Q: The target is an RHS repeat protein from the Pseudomonas fluorescens group.

Target sequence: MLLIHPDKTEEHLKRDAEGRLLTHIDALRQRIAWHYNEAGLIQQRLDANGTTLDYRWDRLGQLIELRNENNSSARFKYDPAGRLTDAPP

Starting binder: MSSEEKIKELKKNAGNNKELKKLIKKLEKLVKEYRKAKKSEKRELKQKLANFLKTIQEAKFQEEYRKKFSDKQFNVLMELMDIIPEILIQ

Backbone model:
Amino acid sequence: MLLIHPDKTEEHLKRDAEGRLLTHIDALRQRIAWHYNEAGLIQQRLDANGTTLDYRWDRLGQLIELRNENNSSARFKYDPAGRLTDAPP
Amino acid sequence: MSSEEKIKELKKNAGNNKELKKLIKKLEKLVKEYRKAKKSEKRELKQKLANFLKTIQEAKFQEEYRKKFSDKQFNVLMELMDIIPEILIQ
Repeated sequence: MLLIHPDKTEEHLKRDAEGRLLTHIDALRQRIAWHYNEAGLIQQRLDANGTTLDYRWDRLGQLIELRNENNSSARFKYDPAGRLTDAPP
Repeated sequence: MSSEEKIKELKKNAGNNKELKKLIKKLEKLVKEYRKAKKSEKRELKQKLANFLKTIQEAKFQEEYRKKFSDKQFNVLMELMDIIPEILIQ
């Protein structure tokens, strides 16, 4: 979807068939893209500066990993009740 | 731009949308608590942040609020999703 502001700056939004935001190009022409897994959860976010953010989810939909473009990461483990059990370095 | 500066901007862009304001305030509280917490205290807060992230990006949540939010307000929601990973990957 194309938005045109009165000062002629533009924002561009694209959505998938479920209405989820796939791309956003802001008024400064910086593009952000989102990719989703089959369960409808975000899998990756990319921006124009080469920043990436990767998401991993377990089969219960619980977040198990975040990883950025520099390979820095946060990881999460859960008990059978769904409570976070881990704080690894 | 720091997470706190980004949250301030998101509050301004939320307009009069009560649900969006509530989400922003909830995230703001969690972020402040997380930054003040000792390492031993961060596990519960990490889970709350991860749960928040899952909730706002689920397809049914986005579909339910797509009709209630302007495109600008919906972009605020998507920007909220960026704050949590930035904090958690530290």

A: All structures and outcomes here are model predictions, untested by experiment.

Q: What do the binder substitutions Q62L and I89R do in the first round?

A: They come out far behind in the prediction, with no reliable binding pose. Gln62 only grazed the target, but Ile89 lay against target Leu66, Ser72 and Ser73, where a long, charged arginine may fit poorly.

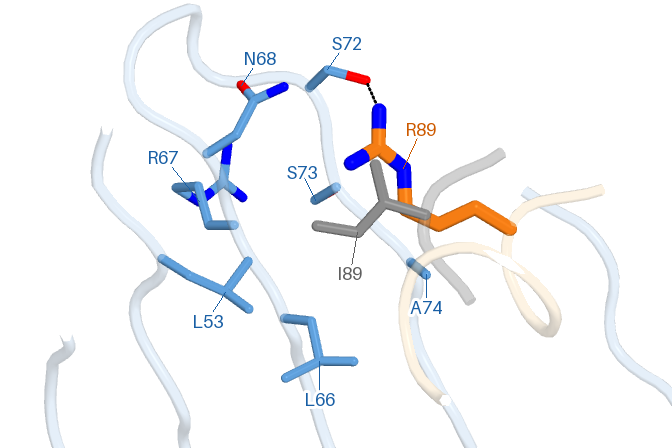
I89R near target Leu66, Ser72 and Ser73, with the old side chain gray, the new one orange and target residues blue. In every panel, a dashed line is a polar contact in that particular model; the text counts only contacts that most of the models share.

Q: And Q62L with Q47T?

A: This is a poorer predicted binder. Gln47 hydrogen-bonded to the target backbone at Gly82 and Leu84; the shorter threonine keeps only contact with Leu84. Leu62 hardly reaches the target. A pose survives, hinting that Arg89 caused the earlier collapse.

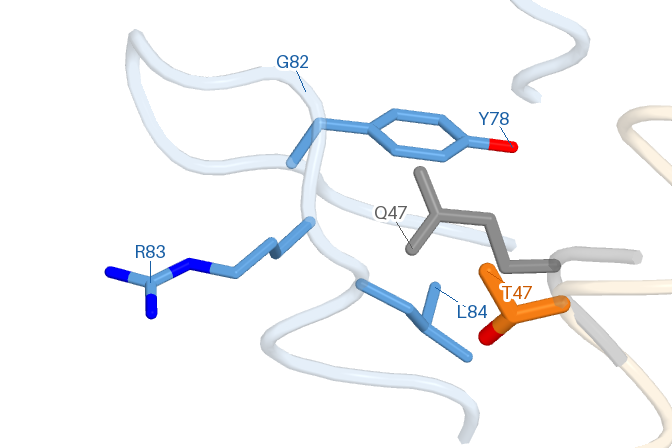
Q47T beside target Gly82, Arg83 and Leu84.

Q: How about K54R, Q57T and R66K?

A: Together they are expected to enhance affinity greatly, and they become the working design. Arg54 keeps lysine's contacts with target Trp57 and Gly61 and adds Leu41. Thr57 stays against target Ile42 but loses a backbone hydrogen bond, while Lys66 remains peripheral. Binder Ala59 gains a backbone hydrogen bond with target Gly40. No single substitution can take the credit.

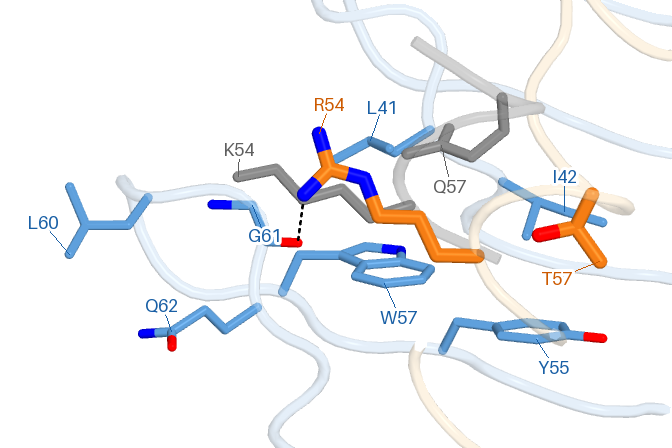
K54R and Q57T near target Leu41, Ile42, Trp57 and Gly61.

Q: What follows from R43L and R54K?

A: They are predicted to be tolerated, about level with the working design, which stays. Leu43 keeps arginine's contacts with target Leu84, Thr85 and Asp86, minus the salt bridge to Asp86. Lys54 still hydrogen-bonds to the backbone of target Gly61, so either basic side chain seems to serve.

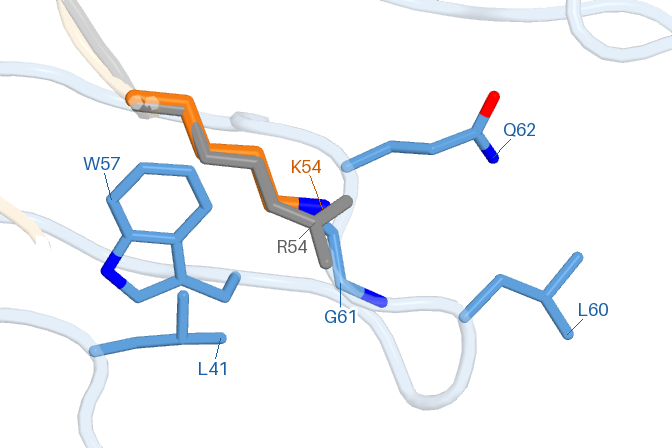
R54K beside target Leu41, Trp57 and Gly61.

Q: And E58D, Q62W and I89V?

A: They underperform badly in silico. Trp62 trades a hydrogen bond with target Tyr36 for contact with Leu21. Asp58 still meets target Leu41, and Val89 keeps isoleucine's partners. The contacts hardly explain so large a drop.

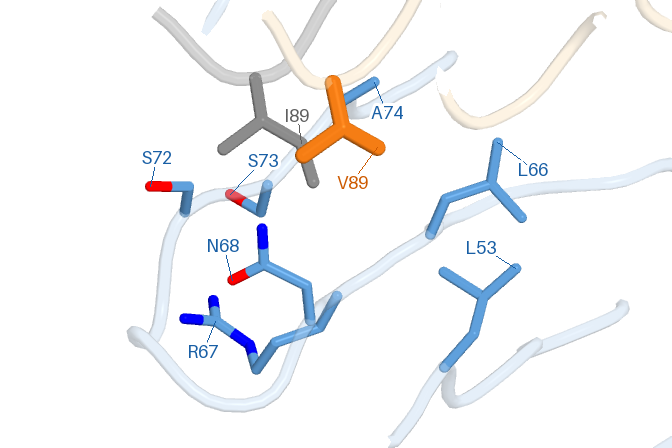
I89V beside target Leu66, Ser72 and Ser73.

Q: What about R43K, A59L and L88A?

A: They are predicted to be severely damaging, leaving no dependable pose. Ala59 sat close to target Leu21, Tyr36 and Gly40, where leucine may crowd. Alanine at 88 probably loses leucine's hydrophobic contact with target Leu66 and Phe76. Lys43 keeps the charge of the arginine that paired with target Asp86.

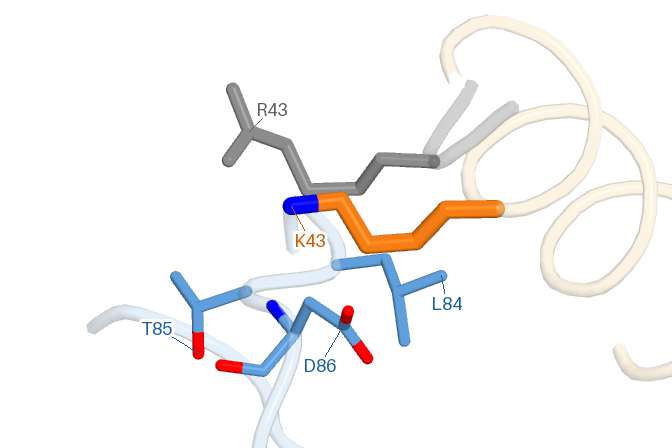
R43K near target Leu84, Thr85 and Asp86.

Q: How do R43Y and Q47F fare?

A: They come out far behind in the prediction, and the binder finds no convincing placement. Tyrosine cannot form Arg43's salt bridge with target Asp86, nor phenylalanine Gln47's hydrogen bonds to target Gly82 and Leu84. Since Leu43 was tolerated without that bridge, ring bulk or the missing hydrogen bonds are likelier causes.

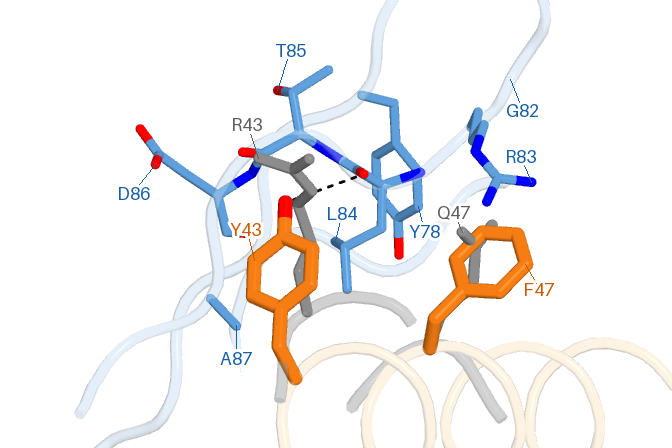
R43Y and Q47F along target Gly82, Leu84, Thr85 and Asp86.

Q: And M78W, D82S and L88N?

A: These are expected to reduce affinity sharply. Trp78 keeps methionine's contact with target Trp34, but Ser82 loses the salt bridge to target Arg45, and polar Asn88 leaves target Leu66 and Phe76. The binder shifts, also breaking Gln47's hydrogen bond to target Gly82.

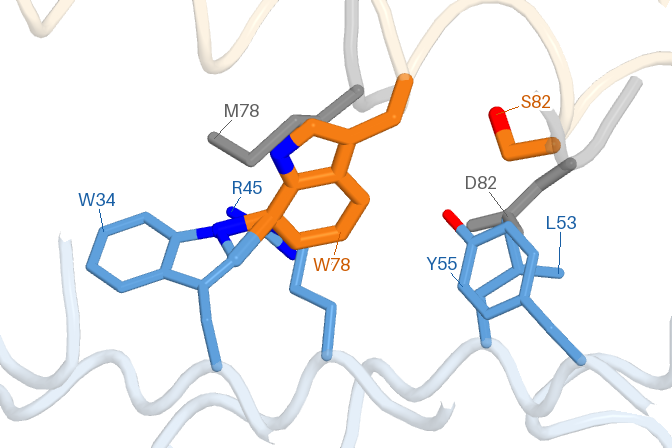
M78W and D82S near target Trp34 and Arg45, with the old binder laid onto the new pose.

Q: What happens with M78E and E79R?

A: The prediction is essentially unchanged, and the working design stays. Glu78 still lies against target Trp34 and adds a hydrogen bond to His24, so this spot apparently accepts a polar tip. Glu79 only brushed target Arg29, and arginine there makes no lasting contact.

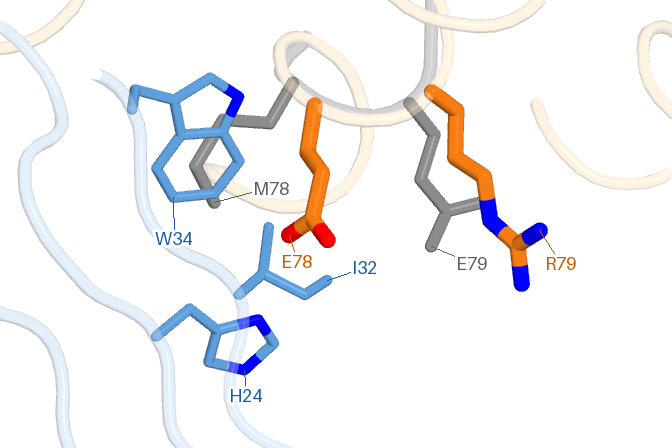
M78E and E79R near target His24 and Trp34, with the old binder laid onto the new pose.

Q: And M81I with P85W?

A: This is a much poorer predicted binder, lacking a credible pose. Compact Pro85 nestled against target Leu53 and Leu66, where tryptophan may be too large. Branched isoleucine might also fail to copy Met81's contact with target Trp34.

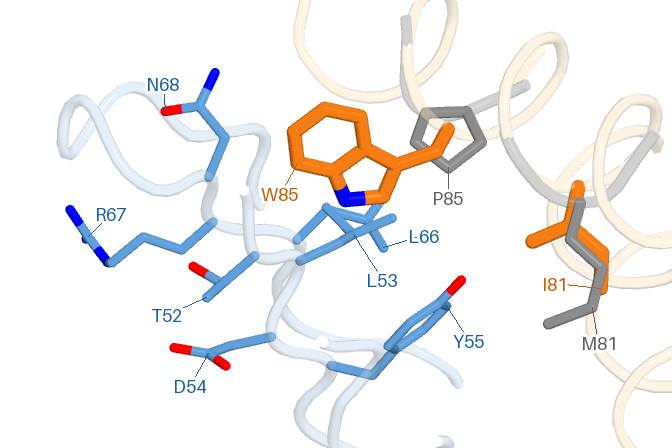
P85W and M81I with target Leu53, Tyr55 and Leu66, the variant laid onto the earlier design's pose.

Q: What do E63P and K66M bring?

A: They underperform in silico. Pro63 loses glutamate's salt bridge to target Arg15 and may strain its helix. Met66, like the lysine before it, only skims the target, now at Leu13 and Arg15.

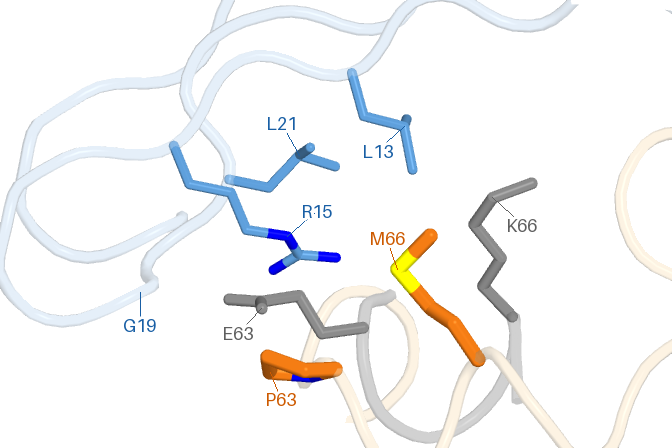
K66M and E63P near target Leu13 and Arg15, with the old binder laid onto the new pose.

Q: And E63S with M81L?

A: The pair is expected to reduce affinity. Serine also gives up the bridge to target Arg15, and Leu81 loses methionine's contact with target Trp34. Either loss could matter.

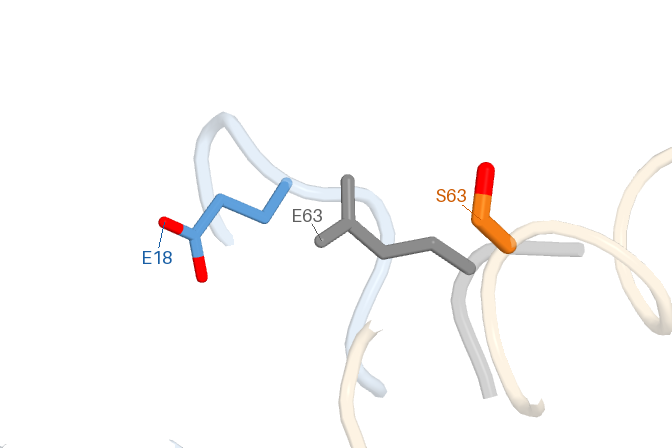
E63S near target Glu18, with the old binder laid onto the new pose.

Q: How about F74L and I89Y?

A: They come out behind in the prediction. Leu74 meets target Leu21, whereas phenylalanine met His24. Tyr89 keeps isoleucine's partners and adds target Asn68. The contacts offer no clear explanation.

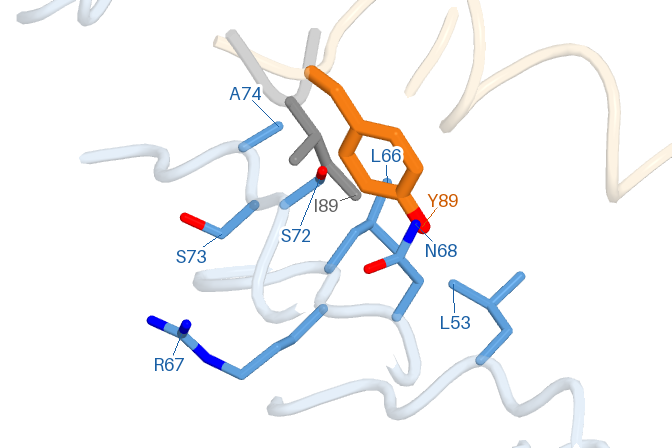
I89Y beside target Leu66, Asn68, Ser72 and Ser73.

Q: What comes of K46I and E58S?

A: They are predicted to be advantageous and join the working design. Ile46 keeps lysine's contacts with target Phe76 and Leu84 and adds Ala87; an uncharged side chain plausibly suits this hydrophobic patch. Ser58 eases away from target Leu41, while binder Gln62 gains contact with target Arg20 and Leu21. Either substitution could be responsible.

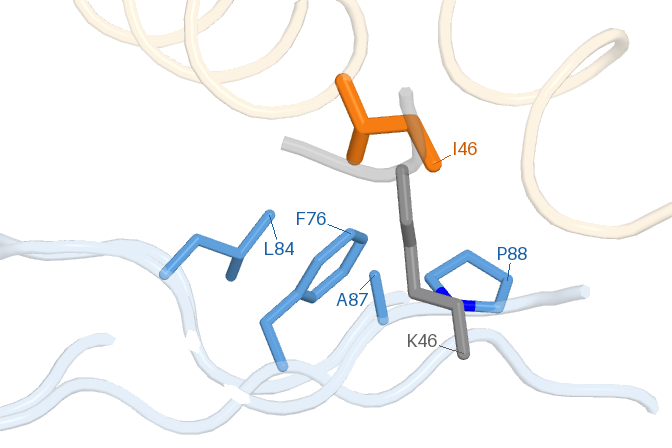
K46I against target Phe76, Leu84, Ala87 and Pro88.

Q: And R54K with Q62M?

A: This outperforms the working design in silico and replaces it. Met62 gives up glutamine's hydrogen bonds to target Leu21 and Tyr36 but lies against both, and against Arg20. Lys54 keeps the bond to target Gly61. R54K appeared in a neutral round earlier, so flexible, nonpolar methionine is the likelier source of the gain.

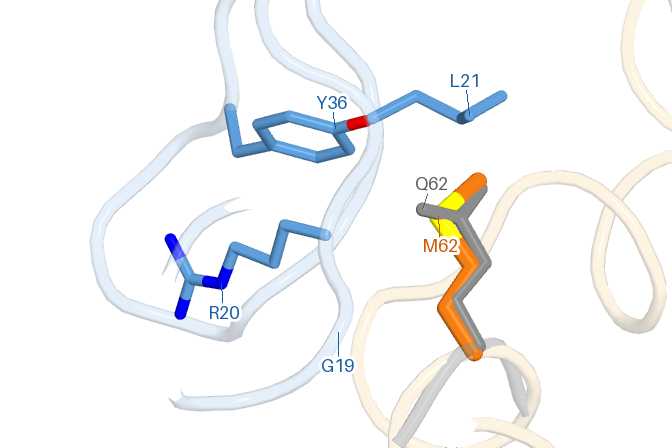
Q62M among target Arg20, Leu21 and Tyr36.

Q: What about K54L and A59W?

A: They are predicted to be highly damaging. Leu54 keeps lysine's neighbors but cannot hydrogen-bond to target Gly61. Trp59 retains the backbone bond with target Gly40 and reaches Arg15 and Tyr36, while binder Met62 loses target Arg20 and Leu21, perhaps displaced by the large ring.

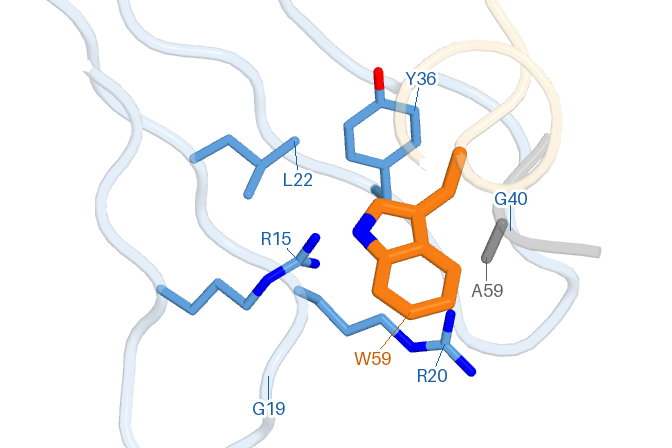
A59W near target Arg15, Arg20, Tyr36 and Gly40.

Q: And R43K with F74Q?

A: The result is a poorer predicted binder. Lys43 keeps a hydrogen bond to the backbone of target Thr85 but loses Leu84. Gln74 exchanges phenylalanine's contacts with target Arg15 and Leu21 for a hydrogen bond to Arg29, and the binder shifts. Lost nonpolar contact may be the cost.

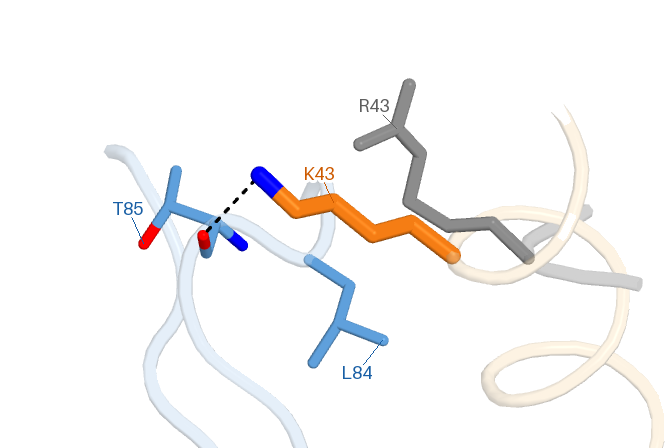
R43K beside target Leu84 and Thr85.

Q: Which design is best overall?

A: The one carrying K46I, Q57T, E58S, Q62M and R66K, with position 54 back to lysine. It comes out far ahead of the start in the prediction, with a confidently modelled interface.

Final binder: MSSEEKIKELKKNAGNNKELKKLIKKLEKLVKEYRKAKKSEKRELIQKLANFLKTITSAKFMEEYKKKFSDKQFNVLMELMDIIPEILIQ

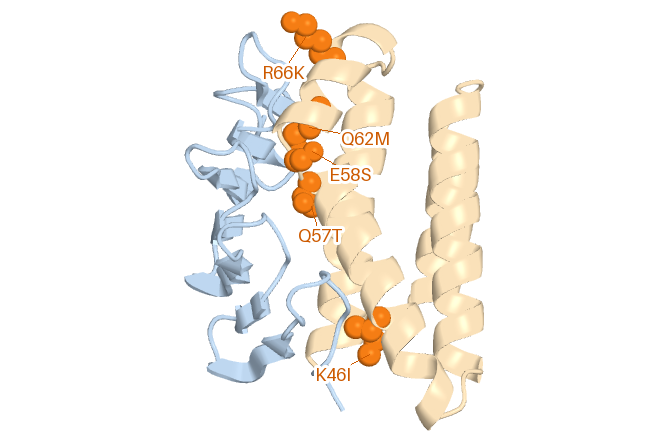
The final complex, with the target pale blue, the binder pale orange and side chains that differ from the start as orange spheres.

Q: What does this target want from a binder?

A: The predictions favor nonpolar side chains of measured size on its hydrophobic patches: binder Ile46 and Leu88 at target Phe76, Met62 and Phe74 at target Leu21, and Pro85 and Ile89 at target Leu66. They also favor keeping flexible Met81 and a small Ala59, whose backbone pairs with target Gly40.

Among polar binder residues, they favor Gln47 and lysine or arginine at 54 for bonding to the target backbone, Asp82 opposite target Arg45, and Glu63 near target Arg15. Binder position 43 appears to accept arginine or leucine, and 78 methionine or glutamate.

Because substitutions always came in groups, these preferences are inferences. With that caution, the predictions argue against large rings at 47, 59, 62 and 85, a small or polar residue at 88, and arginine at 89.